An arginine sits on a loop of this target, a DUF3037 domain-containing protein from Sphaerotilaceae, offering both a positive charge to pair with and a long side chain to lie against. An 86-residue helical minibinder was modelled against that loop and the helices beside it.

Target sequence: MTQLACRYALVRFMPHSDTEEFVNIGIVVACPQTGFFGFRLEARKHKRITDFFVGLSPETYTSAVLVMASELHRVKEQLDHRTGEDVATRTRSTFDNVTHAREAMVKFSKARVILADSPEVELERLFSHYVDQTPDAVT

Starting binder: SEVVRKLRSIMVKILRKMLRFLKRKGVNLESMDAEFIMEVFYLFVYFEYGIEVSDEEAEEIQEEVIRVWRRFVREDRRRRRRRRRR

Backbone model:
């Protein structure tokens, strides 16, 4: 069997909790079987996000994204350097800790499970599907 | 590319703003990997100039941005060490 059970969550920017309006800005994926922990945040196409929220200050958006990016990069670095624990347990625990519910402008969806041949490829597919939403060329 | 030429012309200004902002936020500048440096750079380019960098443009500029950033971080570390010795 070449398929792996991966967990993933959407990274959501929700600056106004009362309206519950959000835009997906990233994906986090873990595969306990292999020890894979990866993520991708929107790095360049910020206008789509800021245009959706009229009146959002650029500094508010920048600070929220920076905090989440800093946390995800730090967590991946820590996971890559840890030893002495079971890989599956460590990877699962890291994913659960990172994706817990929070009262912040950047939140996570509920964790989901998907079968994938490659966690790295699946991360990119999920990002394309949920975040980038660029249509296929039609000719 | 016109965008790449523009990015080169504003790079030093942007990276200095990044340095000030990240220091104010308490980010460990020495721990930033290449991917993180570029994510923050693109965020500031958008924030300051409204420019969205394409994949092709990113590939063309990335190495230079990282090199200049790491030089700025080393220079900042030297300035902090001199102040502590006074």
């Amino acid at each position: 069997m070449t398929q792996l059970a991966c967990r993933y969550a959407l990274v959501r920017f929700m600056p106004h909790s009362d309206t519950e309006e959000f835009v997906n800005i990233g994906i986090v994926v873990a595969c306990p079987q292999t020890g894979f922990f990866g993520f991708r945040l929107e790095a360049r196409k910020h206008k789509r996000i800021t245009d959706f929220f009229v009146g959002l200050s650029p500094e508010t958006y920048t600070s929220a994204v920076l905090v989440m990016a800093s946390e995800l990069h730090r967590v991946k670095e820590q996971l890559d350097h840890r030893t002495g624990e079971d890989v599956a347990t460590r990877t699962r625990s890291t994913f659960d800790n990172v994706t817990h519910a929070r009262e912040a402008m950047v939140k996570f969806s509920k964790a989901r499970v998907i079968l994938a041949d490659s966690p790295e490829v699946e991360l990119e597919r999920l990002f394309s599907h949920y975040v980038d939403q660029t249509p296929d060329a039609v000719t | 590319s016109e965008v790449v030429r523009k990015l080169r012309s504003i790079m030093v200004k942007i990276l200095r703003k990044m340095l000030r902002f990240l220091k104010r936020k308490g980010v460990n500048l020495e721990s930033m990997d290449a991917e993180f440096i570029m994510e923050v750079f693109y965020l500031f380019v958008y924030f300051e100039y409204g420019i969205e960098v394409s994949d092709e443009e990113a590939e063309e500029i990335q190495e230079e941005v990282i090199r200049v950033w790491r030089r700025f971080v080393r220079e900042d570390r030297r300035r902090r060490r001199r102040r502590r010795r006074r």

All structures here were computed, and each mutation's effect was judged from the predicted interface, with nothing measured in the lab.

In the starting model, that arginine, the target's Arg44, formed a salt bridge with the binder's Asp55 and touched its Tyr42 and Val53. The binder's second helix supplied most of the contacts, from Phe36 to Phe47, while its first helix leaned on the target's Leu66. At each step, a script mutated the best design so far.

## Step 1: Met11→Ala

Met11, in the binder's first helix, had no consistent contact with the target. Trimming it to alanine was predicted to be harmful, and methionine stayed. Alanine did not reach the target either, so the contacts do not explain the result.

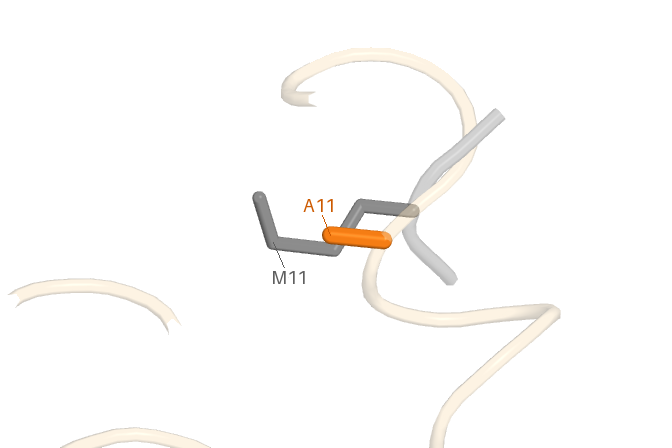
Met11→Ala, with no target residue near enough to draw; close-ups show the old side chain in gray, the new one in orange and target residues in blue. Each close-up shows one of several predicted models, with close polar atoms joined by dashes; the text goes by what most predictions agree on, which may be fewer bonds.

## Step 2: Glu35→Asp/Ala58→Leu

The binder's Glu35, in the second helix, grazed the target's His73, and its Ala58, in the third, grazed Arg44. Predicted binding was greatly reduced by the pair, which was discarded. The variant could not be placed reliably on the target. Aspartate may have weakened the helix, or leucine may have crowded the arginine, but neither was tested alone.

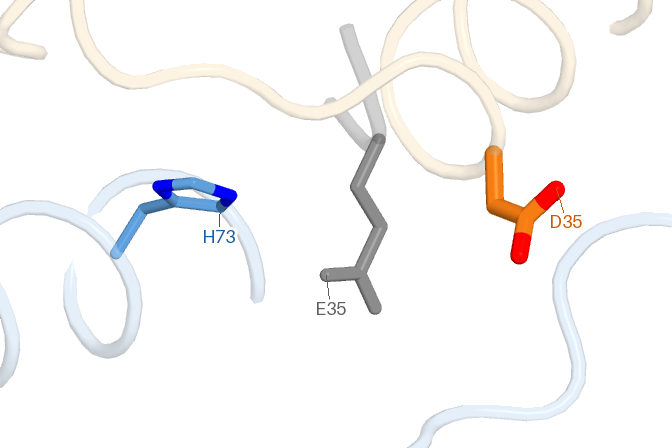
Glu35→Asp beside the target's His73.

## Step 3: Leu43→Arg/Glu52→Leu

Leu43, on the binder's second helix, rested against the target's His46 and Thr62. Glu52, in the following loop, lay along the target's Lys45 and hydrogen-bonded to the backbone of His46. Replacing both was predicted to be strongly deleterious, and neither mutation was kept. No dependable binding arrangement emerged. Plausible causes are a charge forced into a packed position and the loss of a hydrogen-bond acceptor.

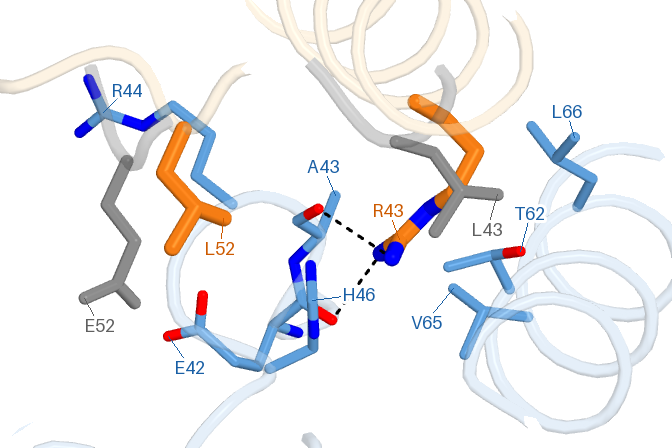
Leu43→Arg/Glu52→Leu among the target's Arg44, His46, Thr62 and Leu66.

## Step 4: Phe36→Asn/Glu52→Arg

The binder's Phe36 spread its ring across the target's Leu66, Ala69, Ser70 and His73, while Glu52 met Lys45 and the His46 backbone. This pair was expected to reduce affinity sharply and was dropped. The binder's position became uncertain. Asparagine cannot cover a helix face as phenylalanine does, and arginine would face a positively charged stretch of the target, so either could be responsible.

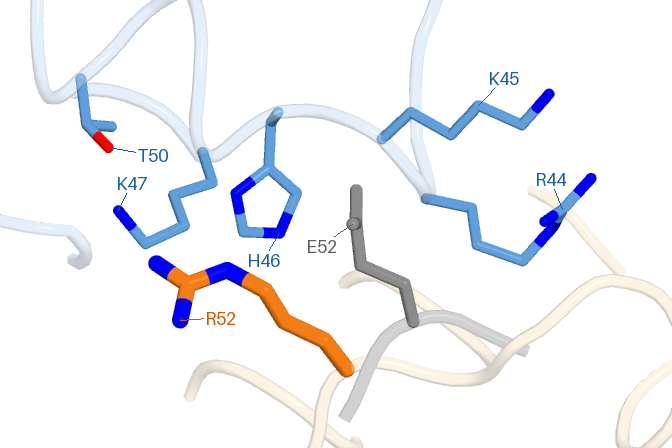
Glu52→Arg near the target's Arg44, Lys45, His46 and Lys47.

## Step 5: Tyr42→Leu

Tyr42, on the binder's second helix, lay against the target's Ala43 and Arg44. Leucine here was predicted to be very harmful, so tyrosine remained. The prediction gave no trustworthy complex to inspect. The starting design, at least, may have depended on the broad ring to hold that target loop.

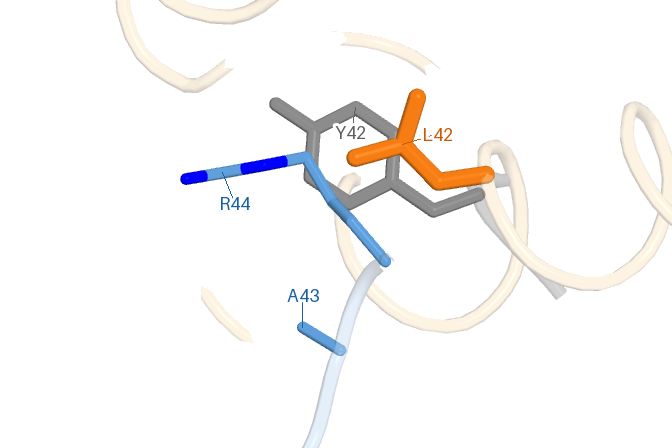
Tyr42→Leu, overlaid on the earlier design's pose, with the target's Ala43 and Arg44.

## Step 6: Asp33→Leu/Ser54→Trp

These binder loop residues sat at the margins, Asp33 just reaching the target's His73 and Ser54 its Arg44. Predicted binding fell steeply with the larger, hydrophobic replacements, and they were rejected. No clear binding mode remained. Aspartate and serine often cap the start of a helix, so the cost may have been to the binder's own structure.

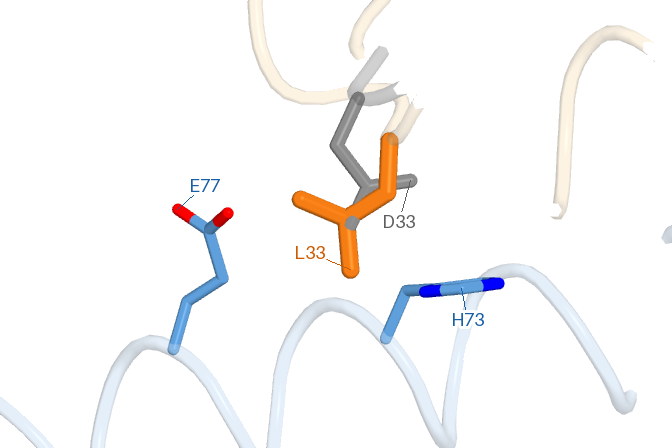
Asp33→Leu near the target's His73 and Glu77.

## Step 7: Tyr42→Phe/Glu52→Ala

The binder's Tyr42, against the target's Ala43 and Arg44, lost its hydroxyl, while Glu52, bonded to the target's His46 backbone, lost its carboxylate. The combination was predicted to be highly deleterious and was set aside. It could not be positioned with confidence. Since phenylalanine preserves the ring, the glutamate is the likelier loss, though this step cannot separate them.

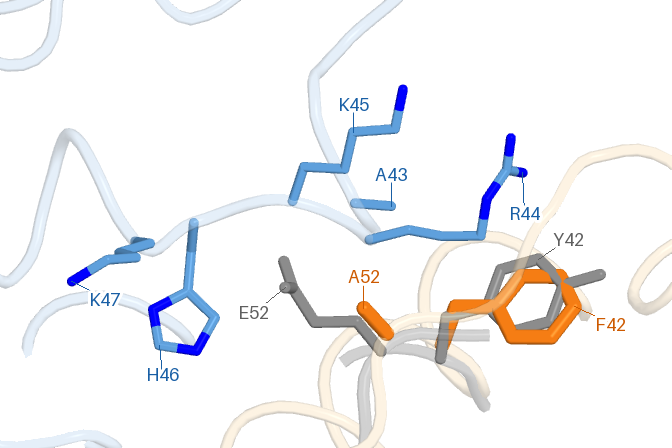
Tyr42→Phe/Glu52→Ala along the target's Ala43 to Lys47.

## Step 8: Glu52→His

Here the binder's Glu52, partner of the target's Lys45 and His46, changed alone. Histidine was expected to reduce affinity greatly, and glutamate was retained. As with every variant lacking this glutamate, the modelled complex was unreliable. A carboxylate probably suits the spot because it can accept backbone hydrogen bonds while complementing the nearby positive charges.

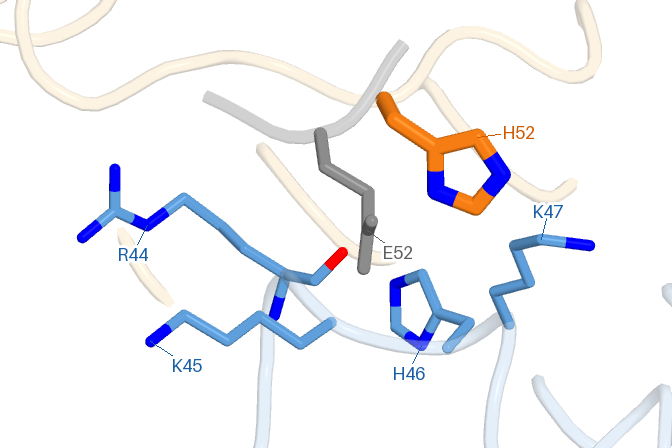
Glu52→His beside the target's Arg44, Lys45, His46 and Lys47.

## Step 9: Val12→Pro/Lys25→Gln

In the binder's first helix, Val12 made no lasting target contact and Lys25 only brushed the target's Ser63 and Leu66. Predicted binding was improved, and both mutations entered the best design so far.

Gln25 settled against the target's Ser70, and its backbone hydrogen-bonded to Arg74. The binder's Val27 also reached Ser70 and its Tyr46 met Thr62, although its Val53 lost a backbone hydrogen bond to Arg44. Removing lysine's charge may have eased the approach to Arg74. Pro12 stayed clear of the target, but proline can bend a helix, so it may have contributed too.

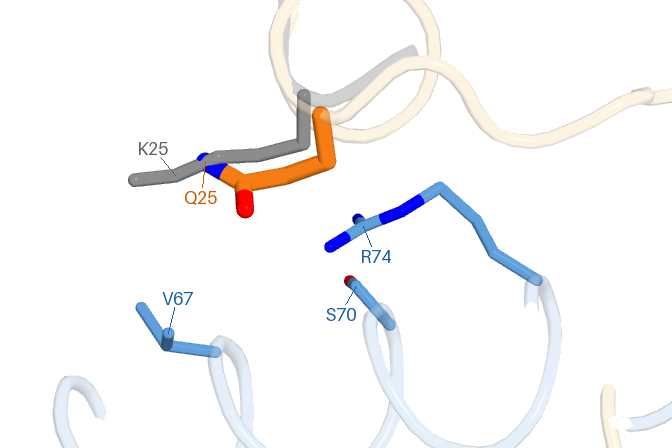
Lys25→Gln, with the old binder overlaid on the new pose, near the target's Val67, Ser70 and Arg74.

## Step 10: Gly26→Ala/Met32→Leu

In the loop after the binder's first helix, Gly26 skimmed the target's Arg74 and Met32 its His73. The pair was predicted to be harmful and was not carried forward. Yet Leu32 sat more firmly on His73, the binder's Val40 reached the target's Leu66, and its Glu35 was no longer near the target's like-charged Glu124. These contacts do not account for the loss; perhaps alanine suited the turn less well than glycine.

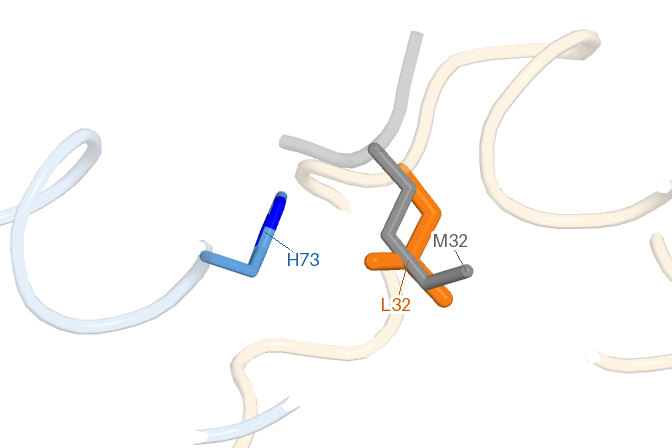
Met32→Leu beside the target's His73.

## Step 11: Phe21→Leu

Phe21, on the binder's first helix, leaned on the target's Leu66. Leucine was predicted to be neutral and was not adopted. It still touched Leu66, now joined by the binder's Leu22 and Gln25, and the binder's Glu35 met His73. However, the contacts of Gln25 and Val27 with the target's Ser70 disappeared, as did the bond to Arg74. The gains and losses may have cancelled.

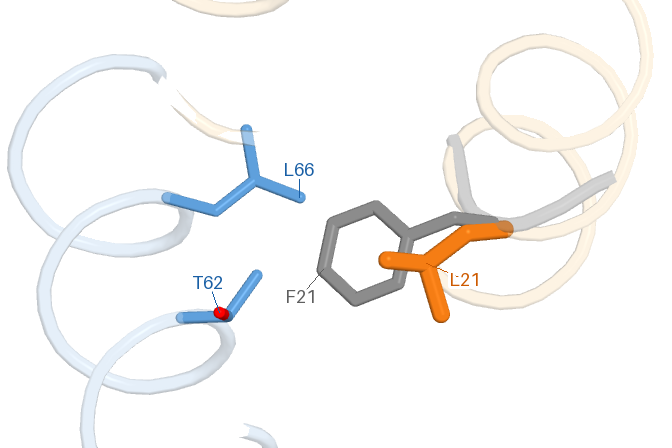
Phe21→Leu, with the old binder overlaid on the new pose, near the target's Thr62 and Leu66.

## Step 12: Leu43→Val

By now the binder's Leu43 nestled among the target's His46, Val65 and Leu66. Shortening it was predicted to be strongly deleterious, and leucine stayed. Valine touched the target's Ala43, His46, Thr62 and Leu66 but missed Val65. Elsewhere, the binder's Glu52 gained Lys47 and its Gln25 lost Ser70. Valine's shorter reach and weaker preference for helices could both matter.

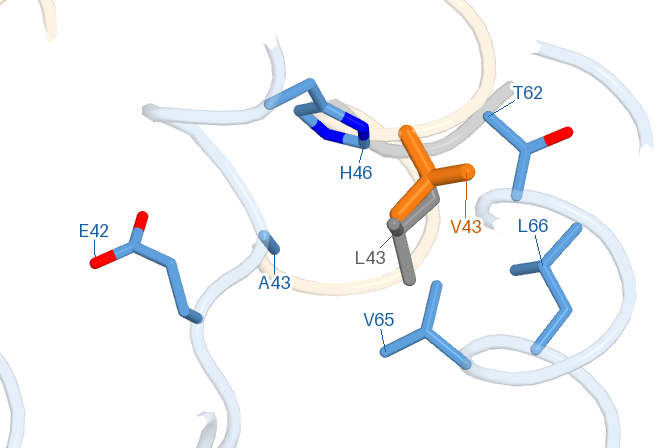
Leu43→Val among the target's Ala43, His46, Thr62, Val65 and Leu66.

## Step 13: Met32→Val/Glu39→Leu

The binder's Met32 lightly touched the target's His73, and its Glu39, on the second helix, rested on the target's Ala43. Together these mutations were expected to enhance affinity greatly, and both were kept.

Val32 pressed against His73, while Leu39 covered the target's Leu41 as well as Ala43. Along the same helix, the binder's Val40, Leu43 and Tyr46 gained packing with the target's Leu66, Thr62 and Thr50, respectively. Leucine probably suits this nonpolar patch better than a carboxylate, which is costly to remove from water. Neither mutation was isolated, so the credit belongs to the pair.

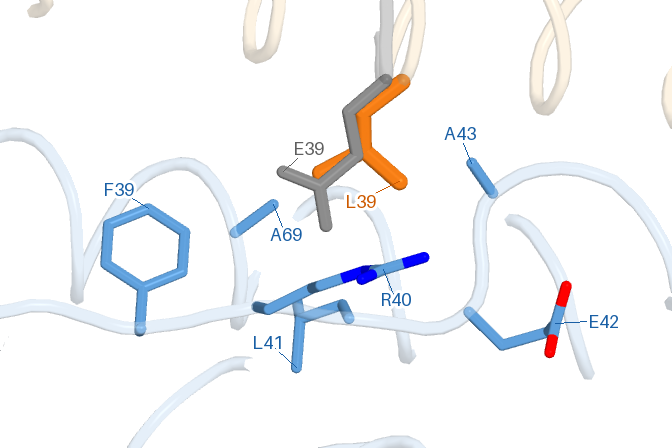
Glu39→Leu facing the target's Phe39, Leu41, Ala43 and Ala69.

## Step 14: Tyr46→Met

Tyr46, late in the binder's second helix, contacted the target's His46, Thr50, Pro58, Tyr61 and Thr62, with a hydrogen bond to Thr50. With methionine, predicted binding was much reduced, and the mutation was discarded. Contacts with His46, Pro58 and Thr62 survived, but those with Thr50 and Tyr61 did not, and the binder's Leu43 slipped off His46. A flexible chain apparently could not replace a ring tipped with a hydroxyl.

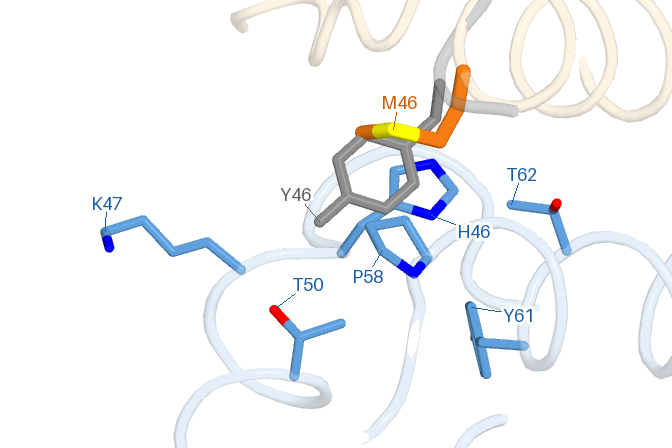
Tyr46→Met among the target's His46, Thr50, Pro58, Tyr61 and Thr62.

## Step 15: Phe21→Leu/Val53→Thr

The binder's Phe21 now spanned the target's Leu66 and Val67. Its loop residue Val53 lay against Arg44 and had regained the backbone hydrogen bond. Changing both was predicted to be very harmful, and neither was retained.

Leu21 only grazed Leu66, whereas Thr53 kept valine's contacts. The binder's Gln25 gained a hydrogen bond to the target's Ser70, but its Tyr46 lost packing with Thr50 and Tyr61. Since Phe21→Leu was neutral earlier, either the polar threonine was costly or this version of the interface compensated less well for the missing ring.

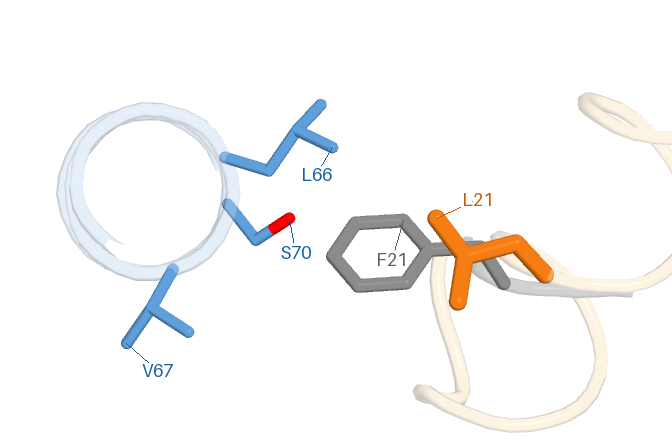
Phe21→Leu beside the target's Leu66, Val67 and Ser70.

## Step 16: Leu39→Ser/Leu43→Met

The binder's Leu39 covered the target's Leu41 and Ala43, and its Leu43 sat among His46, Thr62, Val65 and Leu66. A large reduction in affinity was predicted, so both leucines stayed. Ser39 scarcely reached Ala43, and Met43 lost Thr62. The binder's Tyr46 also left Tyr61, and its Val53 and Ala58 no longer packed against Arg44. Uncovering the nonpolar patch is a likely cause, though methionine may share the blame.

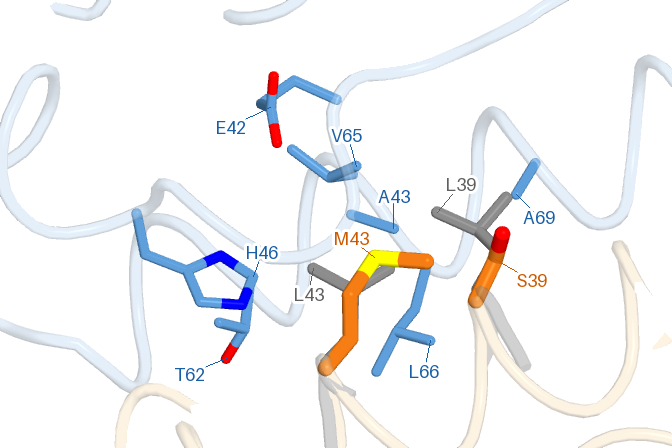
Leu39→Ser/Leu43→Met near the target's Ala43, His46, Thr62, Val65 and Leu66.

## Step 17: Gly26→Asn

The binder's Gly26 made only glancing contact with the target's Arg74. Predicted binding was essentially unchanged with asparagine, and glycine remained. Asn26 touched Arg74 just as lightly, while the binder's Phe21 lost the target's Val67. Asparagine adopts glycine-like turn shapes more readily than alanine, which might explain the contrast with step 10.

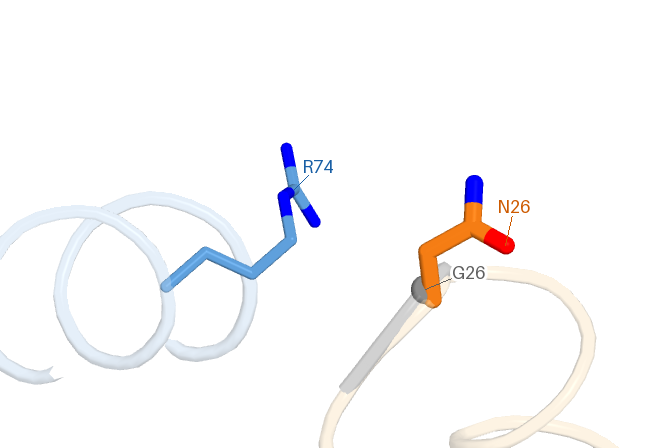
Gly26→Asn beside the target's Arg74.

## Step 18: Phe47→Gly

Phe47, at the far end of the binder's second helix, lay on the target's Glu59 and Thr62. Removing its side chain was predicted to be beneficial, giving a new best design so far. Glycine merely skirted the target's Pro58, Glu59 and Thr62, and the binder's Tyr46 lost Tyr61. The contacts offer no clear explanation, although a bulky hydrophobic ring may have fitted poorly against that polar edge.

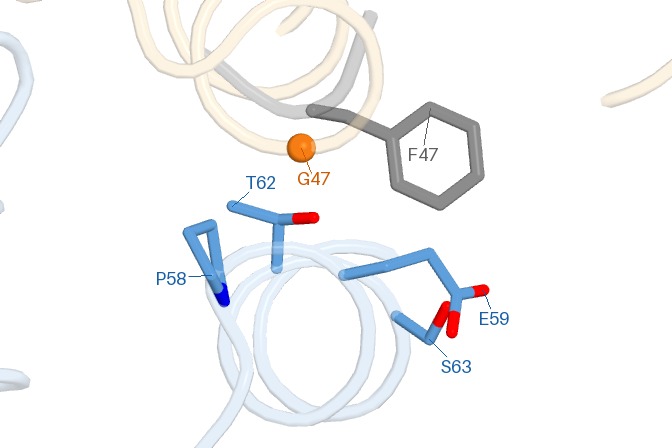
Phe47→Gly near the target's Pro58, Glu59, Thr62 and Ser63.

## Step 19: Gln25→Asp/Tyr42→Leu

The binder's Gln25 touched the target's Ser70 and bonded through its backbone to Arg74, while Tyr42 lay on the target's Ala43 and Arg44. The pair was predicted to be harmless but brought no clear gain, and it was not kept.

Asp25 added a hydrogen bond to Ser70 and a salt bridge to Arg74, with the binder's Phe21 and Val27 also reaching those residues. Leu42 held only Ala43, and Arg44 lost packing from the binder's Val53 and Ala58 while gaining it from Asp55. Tyr42→Leu alone had been predicted to be very harmful, so the aspartate may have offset it, or the improved interface may have needed tyrosine less.

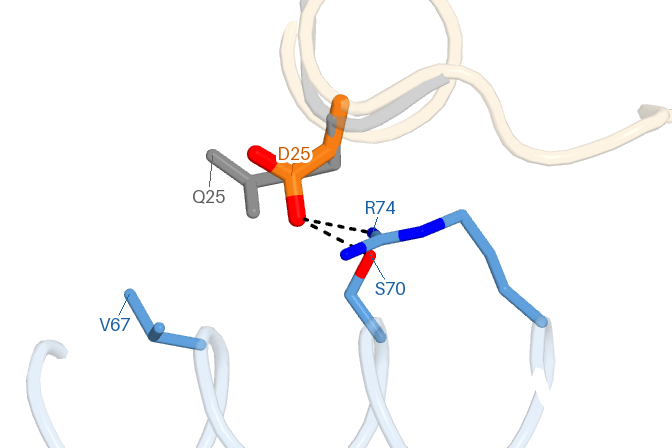
Gln25→Asp near the target's Val67, Ser70 and Arg74.

## What this target wants

The best design overall came from step 18 and carried Val12→Pro/Lys25→Gln/Met32→Val/Glu39→Leu/Phe47→Gly. Its predicted binding was greatly improved over the start, and its interface was modelled with confidence.

Final binder: SEVVRKLRSIMPKILRKMLRFLKRQGVNLESVDAEFIMLVFYLFVYGEYGIEVSDEEAEEIQEEVIRVWRRFVREDRRRRRRRRRR

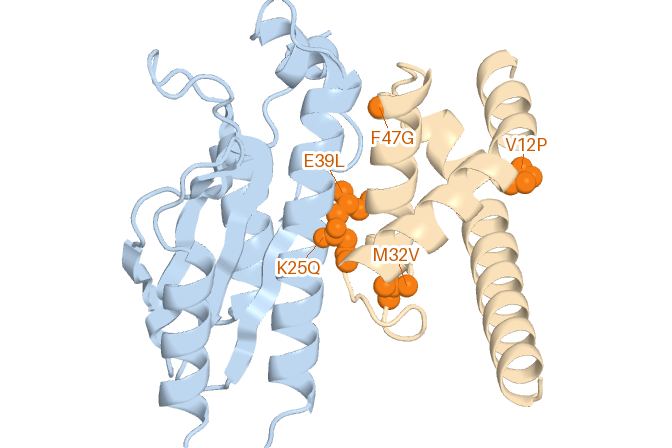
The final complex, with the target in pale blue, the binder in pale orange and side chains that differ from the start as orange spheres.

The predictions favor a hydrophobic face on the binder's second helix. It has Phe36 against the target's Phe39, Ala69 and His73, leucine at 39 over the target's Leu41 and Ala43, leucine at 43 reaching Val65 and Leu66, and tyrosine at 46 hydrogen-bonding to Thr50. Single mutations support the choices at 43 and 46, while the evidence at 36 and 39 comes from pairs.

Beside that face, they favor acidic partners for the target's basic stretch: the binder's Glu52 at the backbone of His46 and Lys47, with Asp55, never mutated here, pairing with Arg44. Tyr42 and Val53 are the safer binder residues around that arginine. At the other end, the models support glutamine or possibly aspartate at binder position 25, glycine or asparagine at 26, and valine at 32 alongside Leu39.

The predictions argue against replacing the binder's Glu52, shortening Leu43, swapping Tyr46 for a flexible chain, or putting polar side chains at 36, 39 or 43. Extra bulk is not always welcome either: at binder position 47, on the polar edge of the site, they prefer glycine to phenylalanine.